# Reading a Binder Interface on Nucleoside Diphosphate Kinase, One Substitution at a Time

The surface covered here is a patch of helices and loops on nucleoside diphosphate kinase, an enzyme that passes phosphate groups between nucleotides. Greasy and aromatic side chains lie close to charged ones, so a binder must satisfy both. Every structure and every outcome below is a computed prediction; nothing has been measured in a laboratory.

Target sequence: MERALLILKPDAVQRGLIGAIISRFEQRGLKFQGLKLMQVDEALARRHYAEHEGKSFFNGLVSYITSAPVVVAVVAGKPGTVELVRAMVGATNPAKAAPGTIRGDFGVDIGRNLIHASDSPESGERETAIFFQPHELIGEWNRALDNWIYE

The binder is a minibinder of 73 residues, and two of its helices supply the contacts described below.

Starting binder sequence: QSMSKRERLERLREEYLDLRRVLPQMMREFAEKLADPSFTERQADRMWEAISDSAALYFIVRNQYFELKAELQ

In the starting model, Val22 and Met26 on binder helix 1 rest against the target's Phe57, while Glu29 pairs with the target's Lys55. Helix 2 does more. Its Leu57 and Ala56 meet the target's Tyr64, and Trp48 covers the target's Thr92, Asn93 and Ile110. Ser52 hydrogen-bonds to the target's Asn113 and to the backbone of Ile110. Charged residues surround these contacts: Glu49 and Asp53 pair with the target's Lys9, Asp45 with Arg86, and Arg46 with Asp119.

Each design below is built from the running best and compared with it. Substitutions made together are judged together, so an outcome belongs to the whole set.

## 1. Val22Leu, Arg42Ser and Ala50Leu

The first design combines Val22Leu on helix 1 with Arg42Ser and Ala50Leu on helix 2. Predicted binding is weaker, and the starting design remains the running best.

Before the change, Val22 touches the target's Ser56 and Phe57, and Ala50 lies against Leu61. Arg42 sits near the like-charged Arg86 of the target but also hydrogen-bonds to the backbone of Asp119. For the new design, the model gives no reliable placement of binder on target, so the new contacts cannot be read. The result counts against the trio without showing which member is responsible.

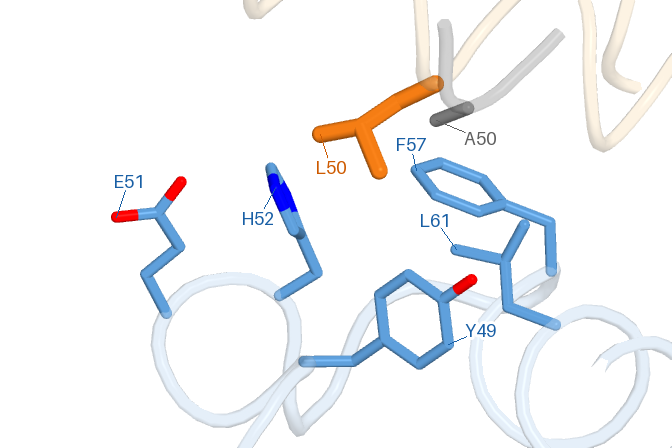
Close-up of Ala50Leu, with the old side chain gray, the new one orange, and the target's Tyr49, Glu51, His52, Phe57 and Leu61 in blue. These views use one predicted model apiece and draw its polar contacts as dashes; the text counts only contacts that most of the models share.

## 2. Leu57Ile and Ile60Gln

This design changes two positions near the end of the helix 2 contact surface, Leu57Ile and Ile60Gln. It is a poorer predicted binder and is not carried forward.

In the running best, Leu57 nestles against the target's Gly60, Ser63 and Tyr64, whereas Ile60 makes no lasting contact with the target. Leu57Ile keeps a greasy side chain of the same size but a different shape; Ile60Gln swaps a greasy side chain for a polar one. The predicted pose is again too uncertain to interpret, so the contacts do not explain the loss.

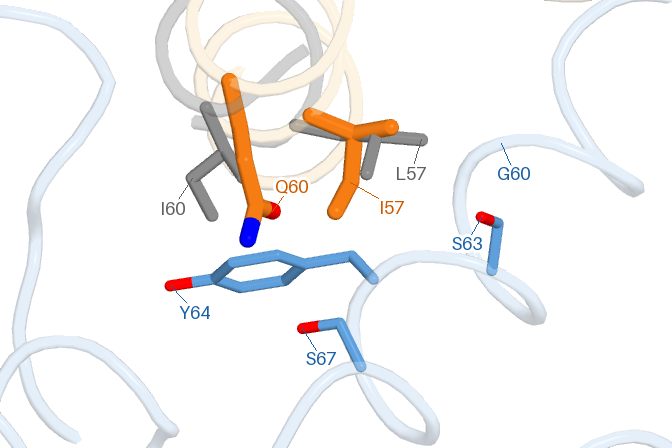
Close-up of Leu57Ile and Ile60Gln, with the target's Gly60, Ser63, Tyr64 and Ser67.

## 3. Val22Leu, Glu49Thr and Ser52Tyr

Here Val22Leu returns, joined by Glu49Thr and Ser52Tyr on helix 2. Together they are predicted to diminish binding, and the running best stays the same.

Glu49 starts with a salt bridge to the target's Lys9 and a hydrogen bond to His116. Ser52 is a small polar residue bonded to the target's Asn113 and to the backbone of Ile110. No dependable pose emerges after the change, so the fate of these contacts is unknown. One likely cost is electrostatic: threonine carries no charge and cannot replace glutamate's salt bridge to Lys9.

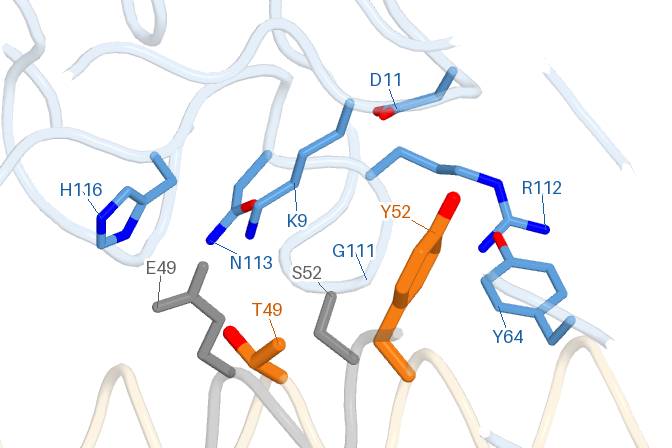
Close-up of Ser52Tyr and Glu49Thr, with the target's Lys9, Asp11, Tyr64, Gly111, Arg112, Asn113 and His116.

## 4. Ser54Thr, Leu57Trp and Phe59Leu

Three helix 2 substitutions come together: Ser54Thr, Leu57Trp and Phe59Leu. Predicted binding is far stronger, and all three enter the running best.

Residue 57 keeps its contacts with the target's Gly60, Ser63 and Tyr64, and as tryptophan it also reaches Ser67. Residue 54 makes only marginal contact with Phe57 and Leu61 both before and after. Leu59 gains a faint touch on the target's Arg112, where Phe59 had no lasting contact. Elsewhere, Ala50 now meets Phe57, while Glu29 loses its salt bridge to Lys55. Tryptophan's broad aromatic surface probably helps at position 57, but the three changes are not separated.

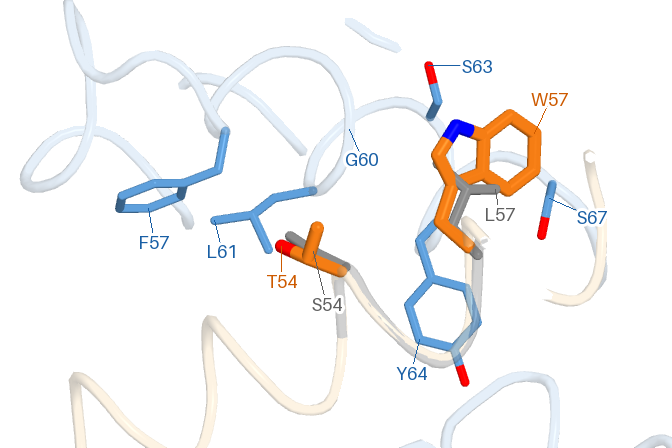
Close-up of Leu57Trp and Ser54Thr, with the target's Phe57, Gly60, Leu61, Ser63, Tyr64 and Ser67.

## 5. Val22Ile and Phe30Tyr

The next design alters helix 1 alone, with Val22Ile and Phe30Tyr. It is a better predicted binder, and both substitutions are carried forward.

Isoleucine at position 22 lies against the same two target residues as valine did, Ser56 and Phe57. Residue 30 has no lasting target contact in either form. The only other recorded shift is a small loss, as Asp53 no longer touches the target's Leu61. The contacts therefore do not account for the improvement, and it cannot be assigned to either substitution.

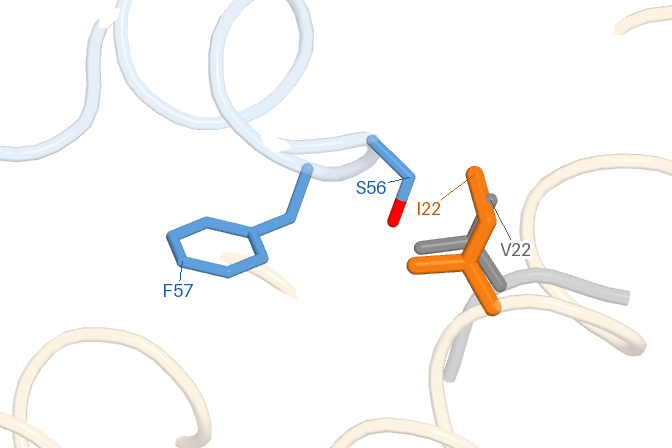
Close-up of Val22Ile, with the target's Ser56 and Phe57.

## 6. Arg46Ser and Trp57His

This design pairs Arg46Ser with Trp57His, both on helix 2. Predicted binding is far weaker, so Arg46 and Trp57 stay in the running best.

Arg46 holds a salt bridge to the target's Asp119. Serine loses it and forms a hydrogen bond to the target's Glu51 instead. At position 57, histidine still touches Gly60, Ser63 and Tyr64 but no longer reaches Ser67. A plausible reading is that the design gives up both a charge pair and some aromatic surface. How much each contributes cannot be told.

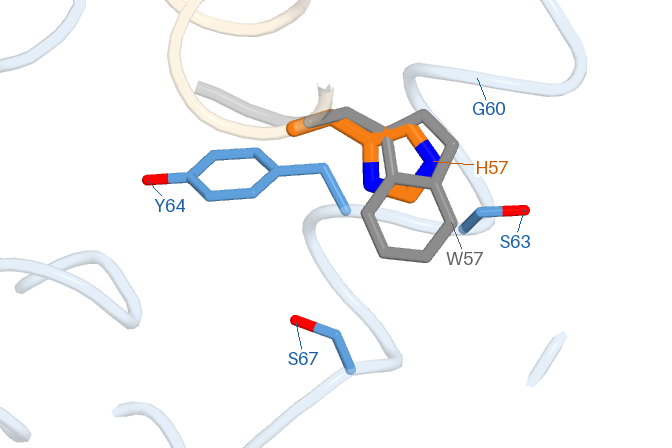
Close-up of Trp57His, with the target's Gly60, Ser63, Tyr64 and Ser67.

## 7. Ile22Leu and Arg46His

Ile22Leu on helix 1 is now combined with Arg46His on helix 2. The pair is predicted to diminish binding, and the running best is unchanged.

Leu22 sits on the same target residues as Ile22, Ser56 and Phe57, so nothing visible there explains the drop. Position 46 changes more: the salt bridge to Asp119 disappears, and His46 instead contacts and hydrogen-bonds to the target's Glu51. Losing the link to Asp119 is the likelier cause. Smaller shifts accompany it, with Trp57 leaving Ser67 and Asp53 trading its packing against Lys9 for contact with Leu61.

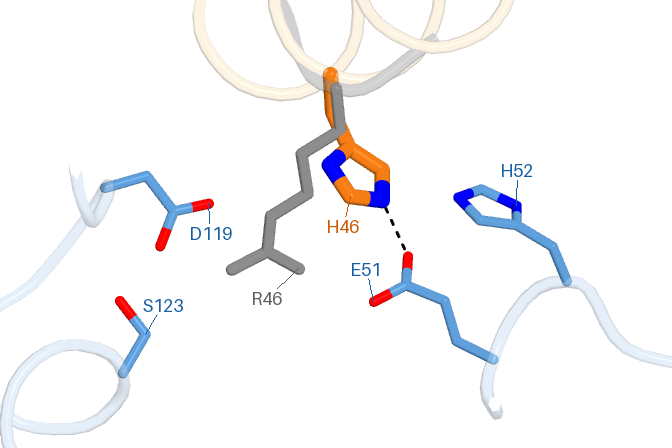
Close-up of Arg46His, with the target's Glu51, His52, Asp119 and Ser123.

## 8. Gln25Glu and Trp48Met

This design joins Gln25Glu on helix 1 to Trp48Met on helix 2. Predicted binding is stronger, and both substitutions are kept.

Residue 25 has no lasting target contact before or after. Trp48 covers the target's Thr92, Asn93 and Ile110 and hydrogen-bonds to the backbone of Thr92; Met48 keeps only the packing on Thr92 and Ile110. Meanwhile the neighboring Glu49 leaves His116, bonds to Thr92 and forms a salt bridge with the target's Arg103. That added pairing of opposite charges may offset what tryptophan gave up. Ala50 also loses its contact with Leu61.

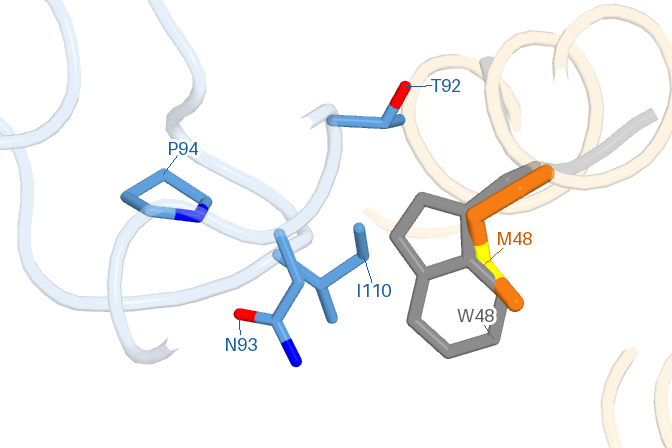
Close-up of Trp48Met, with the target's Thr92, Asn93, Pro94 and Ile110.

## 9. Arg42Tyr and Arg46Tyr

Two arginines on helix 2 become tyrosines, Arg42Tyr and Arg46Tyr. The result is a poorer predicted binder, and neither substitution is adopted.

Tyr42 stays against the target's Asp119 and adds a hydrogen bond to it. Tyr46, by contrast, turns to Glu51 and His52, giving up the salt bridge to Asp119 and a hydrogen bond to the target's Ser123. Since position 42 keeps its partner, the weaker prediction more likely reflects the lost charge pair at position 46, though the two were changed together.

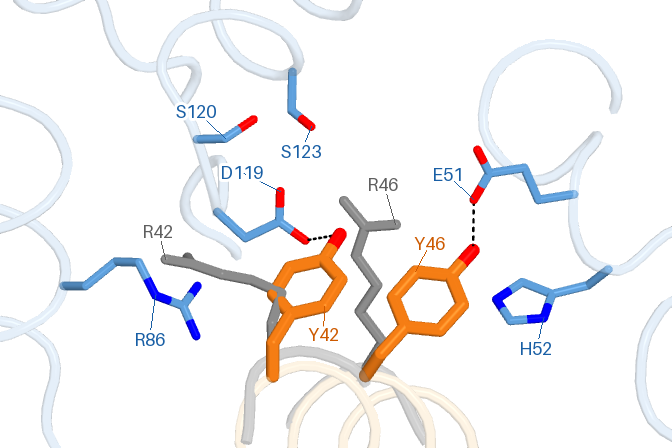
Close-up of Arg46Tyr and Arg42Tyr, with the target's Glu51, His52, Arg86, Asp119, Ser120 and Ser123.

## 10. Asp53Leu and Leu59His

Asp53Leu and Leu59His are tested together on helix 2. Predicted binding is weaker, and the running best keeps Asp53 and Leu59.

Asp53 forms a salt bridge with the target's Lys9 and a hydrogen bond with Tyr49. Leu53 touches more residues, lying against Lys9, Tyr49, Leu61 and Tyr64, yet it has no charge or polar group to replace those bonds. That is the probable cost: more greasy contact does not make up for an unpaired lysine. Leu59 also rests on Gly111 and Arg112 in the running best, and His59 retains only a faint touch on Arg112.

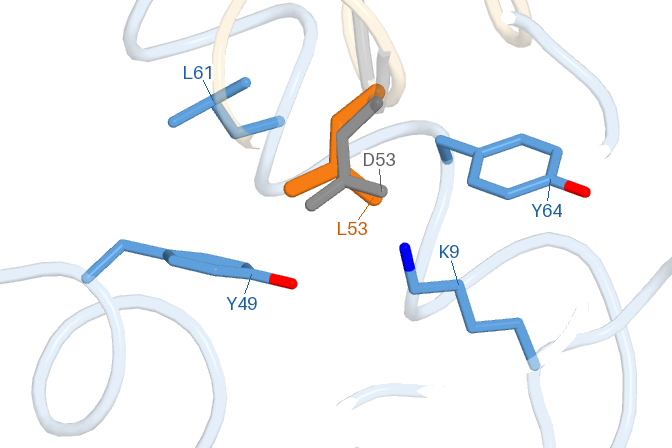
Close-up of Asp53Leu, with the target's Lys9, Tyr49, Leu61 and Tyr64.

## 11. Glu49Leu and Ala56Ile

Glu49Leu and Ala56Ile both place larger greasy surface on helix 2. Predicted binding is far weaker, and the design is set aside.

Glu49 is linked to the target's Lys9 and Arg103 by salt bridges and to Thr92 and Asn113 by hydrogen bonds. Leu49 merely rests on Thr92 and Ile110. Ala56 touches Tyr64 and Gly111 while its backbone bonds to Arg112; Ile56 contacts Leu61, Tyr64 and Ile65 instead. The binder also settles in a different pose, so a residue-by-residue comparison is only approximate. Loss of glutamate's charge opposite two basic residues is a reasonable partial explanation.

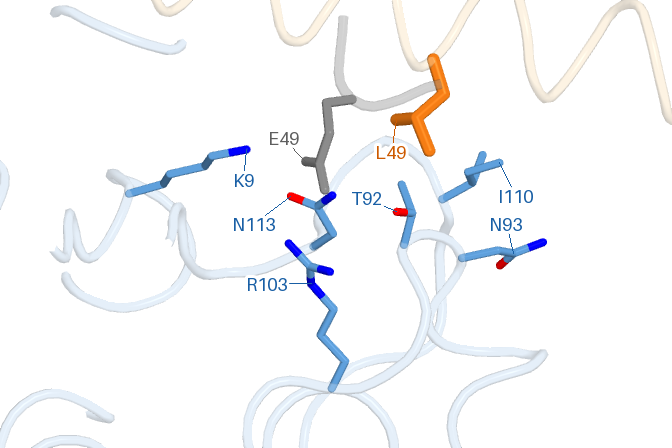
Close-up of Glu49Leu, with the target's Lys9, Thr92, Asn93, Arg103, Ile110 and Asn113.

## 12. Arg46Ile and Ser52Phe

This design replaces two polar helix 2 residues, through Arg46Ile and Ser52Phe. It is a far poorer predicted binder, and the running best does not change.

Arg46 reaches the target's Asp119 and Ser123. Ser52 contacts Ile110, bonds to its backbone and bonds to Asn113. The model cannot settle on a credible pose for the new design, so no replacement contacts can be described. Neither new side chain can form the hydrogen bonds of the old one, which may be part of the problem.

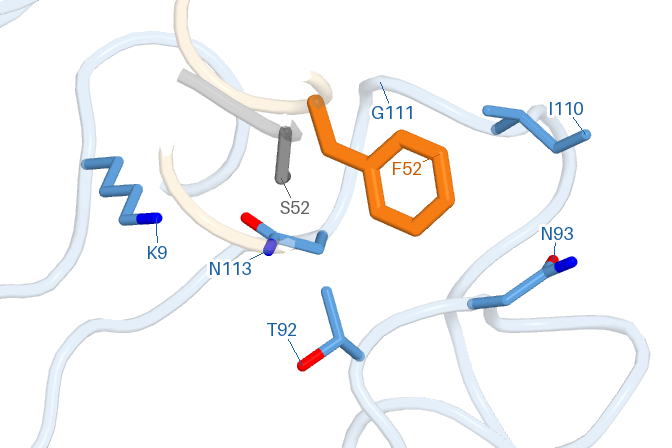
Close-up of Ser52Phe, with the target's Lys9, Thr92, Asn93, Ile110, Gly111 and Asn113.

## 13. Arg46Gln and Thr54Ile

Arg46Gln is paired with Thr54Ile, again on helix 2. Predicted binding is about the same, and the running best is retained.

Gln46 has no charge, but it still hydrogen-bonds to the target's Asp119, although the bond to Ser123 is gone. Ile54 packs firmly against Phe57, Gly60 and Leu61, where Thr54 only grazed the surface. Against that, Ala50 loses Phe57 and Leu59 loses Gly111, while Asp53 gains Leu61. The gains and losses may simply balance. Keeping a polar link to Asp119 may also help glutamine to be tolerated.

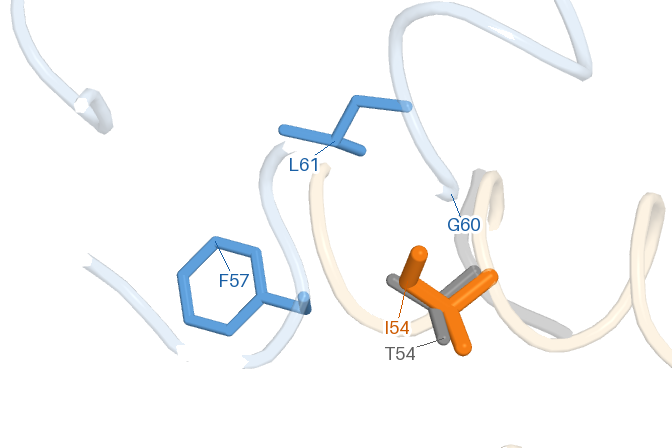
Close-up of Thr54Ile, with the target's Phe57, Gly60 and Leu61.

## 14. Ile22Thr and Ser52Val

One substitution falls on each helix: Ile22Thr and Ser52Val. Together they are predicted to diminish binding greatly, and neither is kept.

Thr22 still touches the target's Phe57 but loses Ser56. Val52 rests on Ile110 and Asn113, yet both of serine's hydrogen bonds are missing. Glu49 shifts as well, leaving Thr92 and Asn113 for His116. Valine's side chain cannot hydrogen-bond, so lost polar pairing at position 52 is a likely contributor. The less greasy threonine at position 22 may add to it.

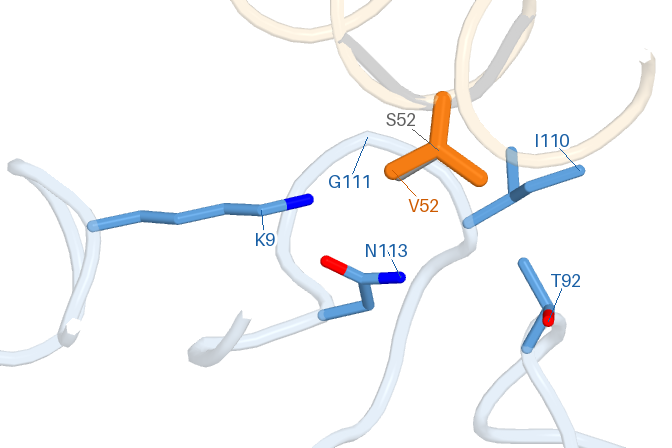
Close-up of Ser52Val, with the target's Lys9, Thr92, Ile110, Gly111 and Asn113.

## 15. Glu14Ile and Arg42Ile

Glu14Ile on helix 1 accompanies Arg42Ile on helix 2. Predicted binding is essentially level with the running best, which stays in place.

Residue 14 makes no lasting target contact in either form. Arg42 rests on the target's Asp119 without a recorded salt bridge, and Ile42 only grazes it. With so little contact at stake, the flat result suggests that arginine at position 42 contributes modestly, unless the two substitutions happen to cancel.

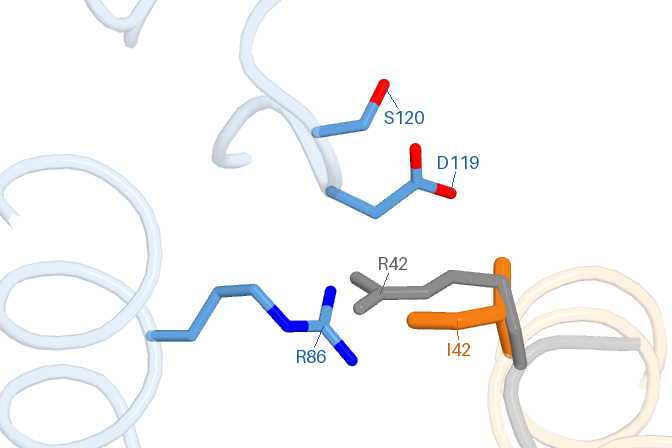
Close-up of Arg42Ile, with the target's Arg86, Asp119 and Ser120.

## 16. Asp45Gln and Ala50Asp

Asp45Gln and Ala50Asp shift a negative charge along helix 2. Predicted binding is about equal, and the running best is not replaced.

Asp45 has a salt bridge to the target's Arg86; Gln45 keeps that partner through a hydrogen bond. Asp50 still touches Phe57 and adds packing and a hydrogen bond to the target's His52. Elsewhere, Arg46 loses Ser123, Asp53 loses its bond to Tyr49, and Asp53 touches Leu61. The new polar contact at His52 may offset these losses.

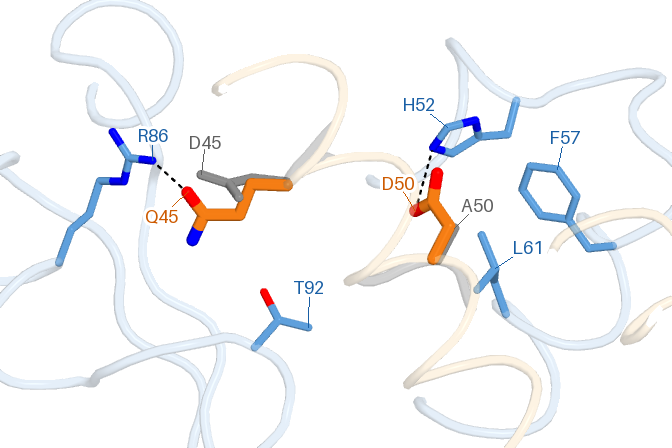
Close-up of Ala50Asp and Asp45Gln, with the target's His52, Phe57, Leu61, Arg86 and Thr92.

## 17. Glu29Gly and Ala50Glu

Glu29Gly on helix 1 is combined with Ala50Glu on helix 2. This is a poorer predicted binder, and the running best stands.

Residue 29 has no lasting target contact before or after. Glu50 bonds to His52 and touches Phe57, but it also lies near the target's Glu51, and that closeness of like charges may count against it. Arg42 gains a salt bridge to Glu83 and Asp53 gains Leu61, while the bonds from Arg46 to Ser123 and from Asp53 to Tyr49 are lost. An effect of glycine on the binder's own helix cannot be excluded.

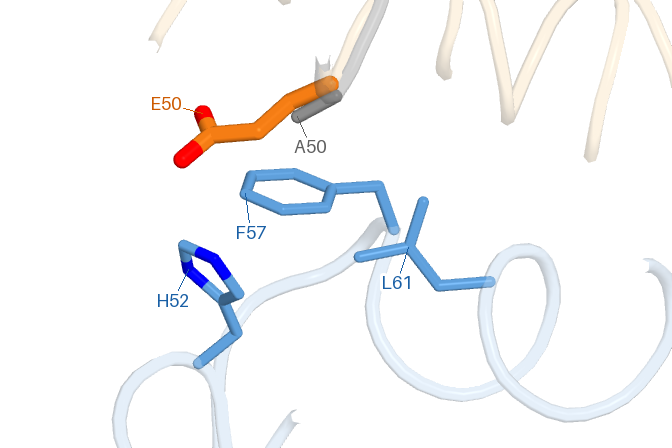
Close-up of Ala50Glu, with the target's His52, Phe57 and Leu61.

## 18. Met48Asp, Asp53Ser and Ala56Met

Three helix 2 positions change at once: Met48Asp, Asp53Ser and Ala56Met. Predicted binding is far weaker, and the running best is unchanged.

Asp48 keeps Thr92 but loses the target's greasy Ile110. Ser53 hydrogen-bonds to Lys9 and touches Tyr64, without the salt bridge or the bond to Tyr49. Met56 packs on Tyr64, Gly111 and Arg112, but the backbone bond to Arg112 is gone. Glu49 returns to His116 and leaves Thr92, and Arg46 loses Ser123. Replacing greasy methionine with a charged residue beside Ile110 is one plausible cost among several.

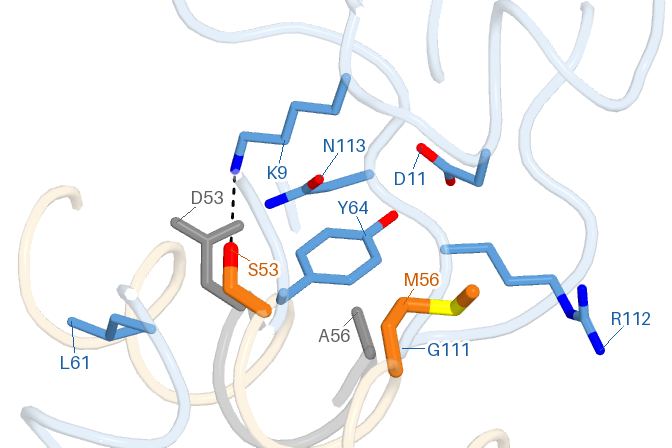
Close-up of Ala56Met and Asp53Ser, with the target's Lys9, Asp11, Leu61, Tyr64, Gly111, Arg112 and Asn113.

## The best design overall

The overall best is the design reached with Gln25Glu and Trp48Met. It also carries Ser54Thr, Leu57Trp, Phe59Leu, Val22Ile and Phe30Tyr, and its predicted binding is far stronger than that of the starting design.

Final binder sequence: QSMSKRERLERLREEYLDLRRILPEMMREYAEKLADPSFTERQADRMMEAISDTAAWYLIVRNQYFELKAELQ

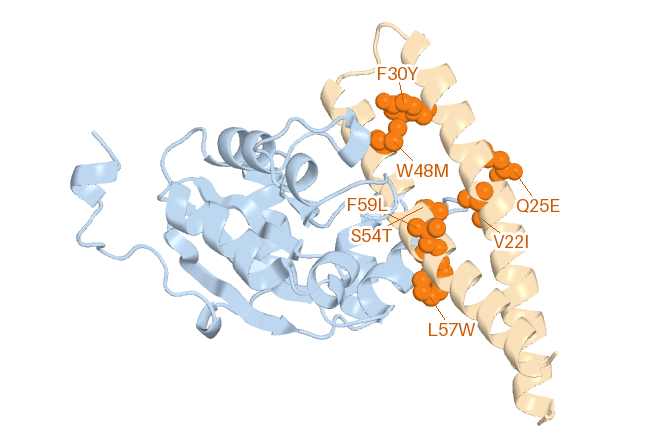
The whole final complex, with the target pale blue, the binder pale orange, and the side chains that differ from the start shown as orange spheres.

## What this target wants from a binder

The predictions favor a greasy center within a ring of matched charges. At position 22, facing the target's Ser56 and Phe57, isoleucine is the best-supported choice. Leucine appears only in weaker designs and threonine in a far weaker one, always with other changes. At position 57, tryptophan against Gly60, Ser63 and Tyr64 belongs to the largest gain, while isoleucine and histidine both accompany losses. Methionine suits position 48, beside Thr92 and Ile110; aspartate there is part of a far weaker design.

Charge matters most clearly around the target's Lys9. The predictions favor acids at positions 49 and 53, since every uncharged replacement tried there came with weaker binding. At position 46, a side chain that keeps hold of Asp119 is preferred: arginine does so, and glutamine appears tolerable. Serine, histidine and tyrosine turn toward Glu51 and fare worse; isoleucine also fares badly, in a pose that cannot be read.

Position 52 favors a small polar residue that can bond to Asn113 and the backbone of Ile110. Tyrosine, phenylalanine and valine all accompany losses. Alanine is the safest choice at position 56, because both larger replacements fall in far weaker designs. Positions 42, 45, 50 and 54 look more forgiving, though glutamate at position 50 may suffer from its nearness to Glu51.

The main things to avoid are greasy side chains in place of the acids facing Lys9, loss of the link to Asp119, and bulk at positions 52 and 56. Most of these substitutions were tested in company, so each lesson is a well-founded expectation rather than an isolated effect.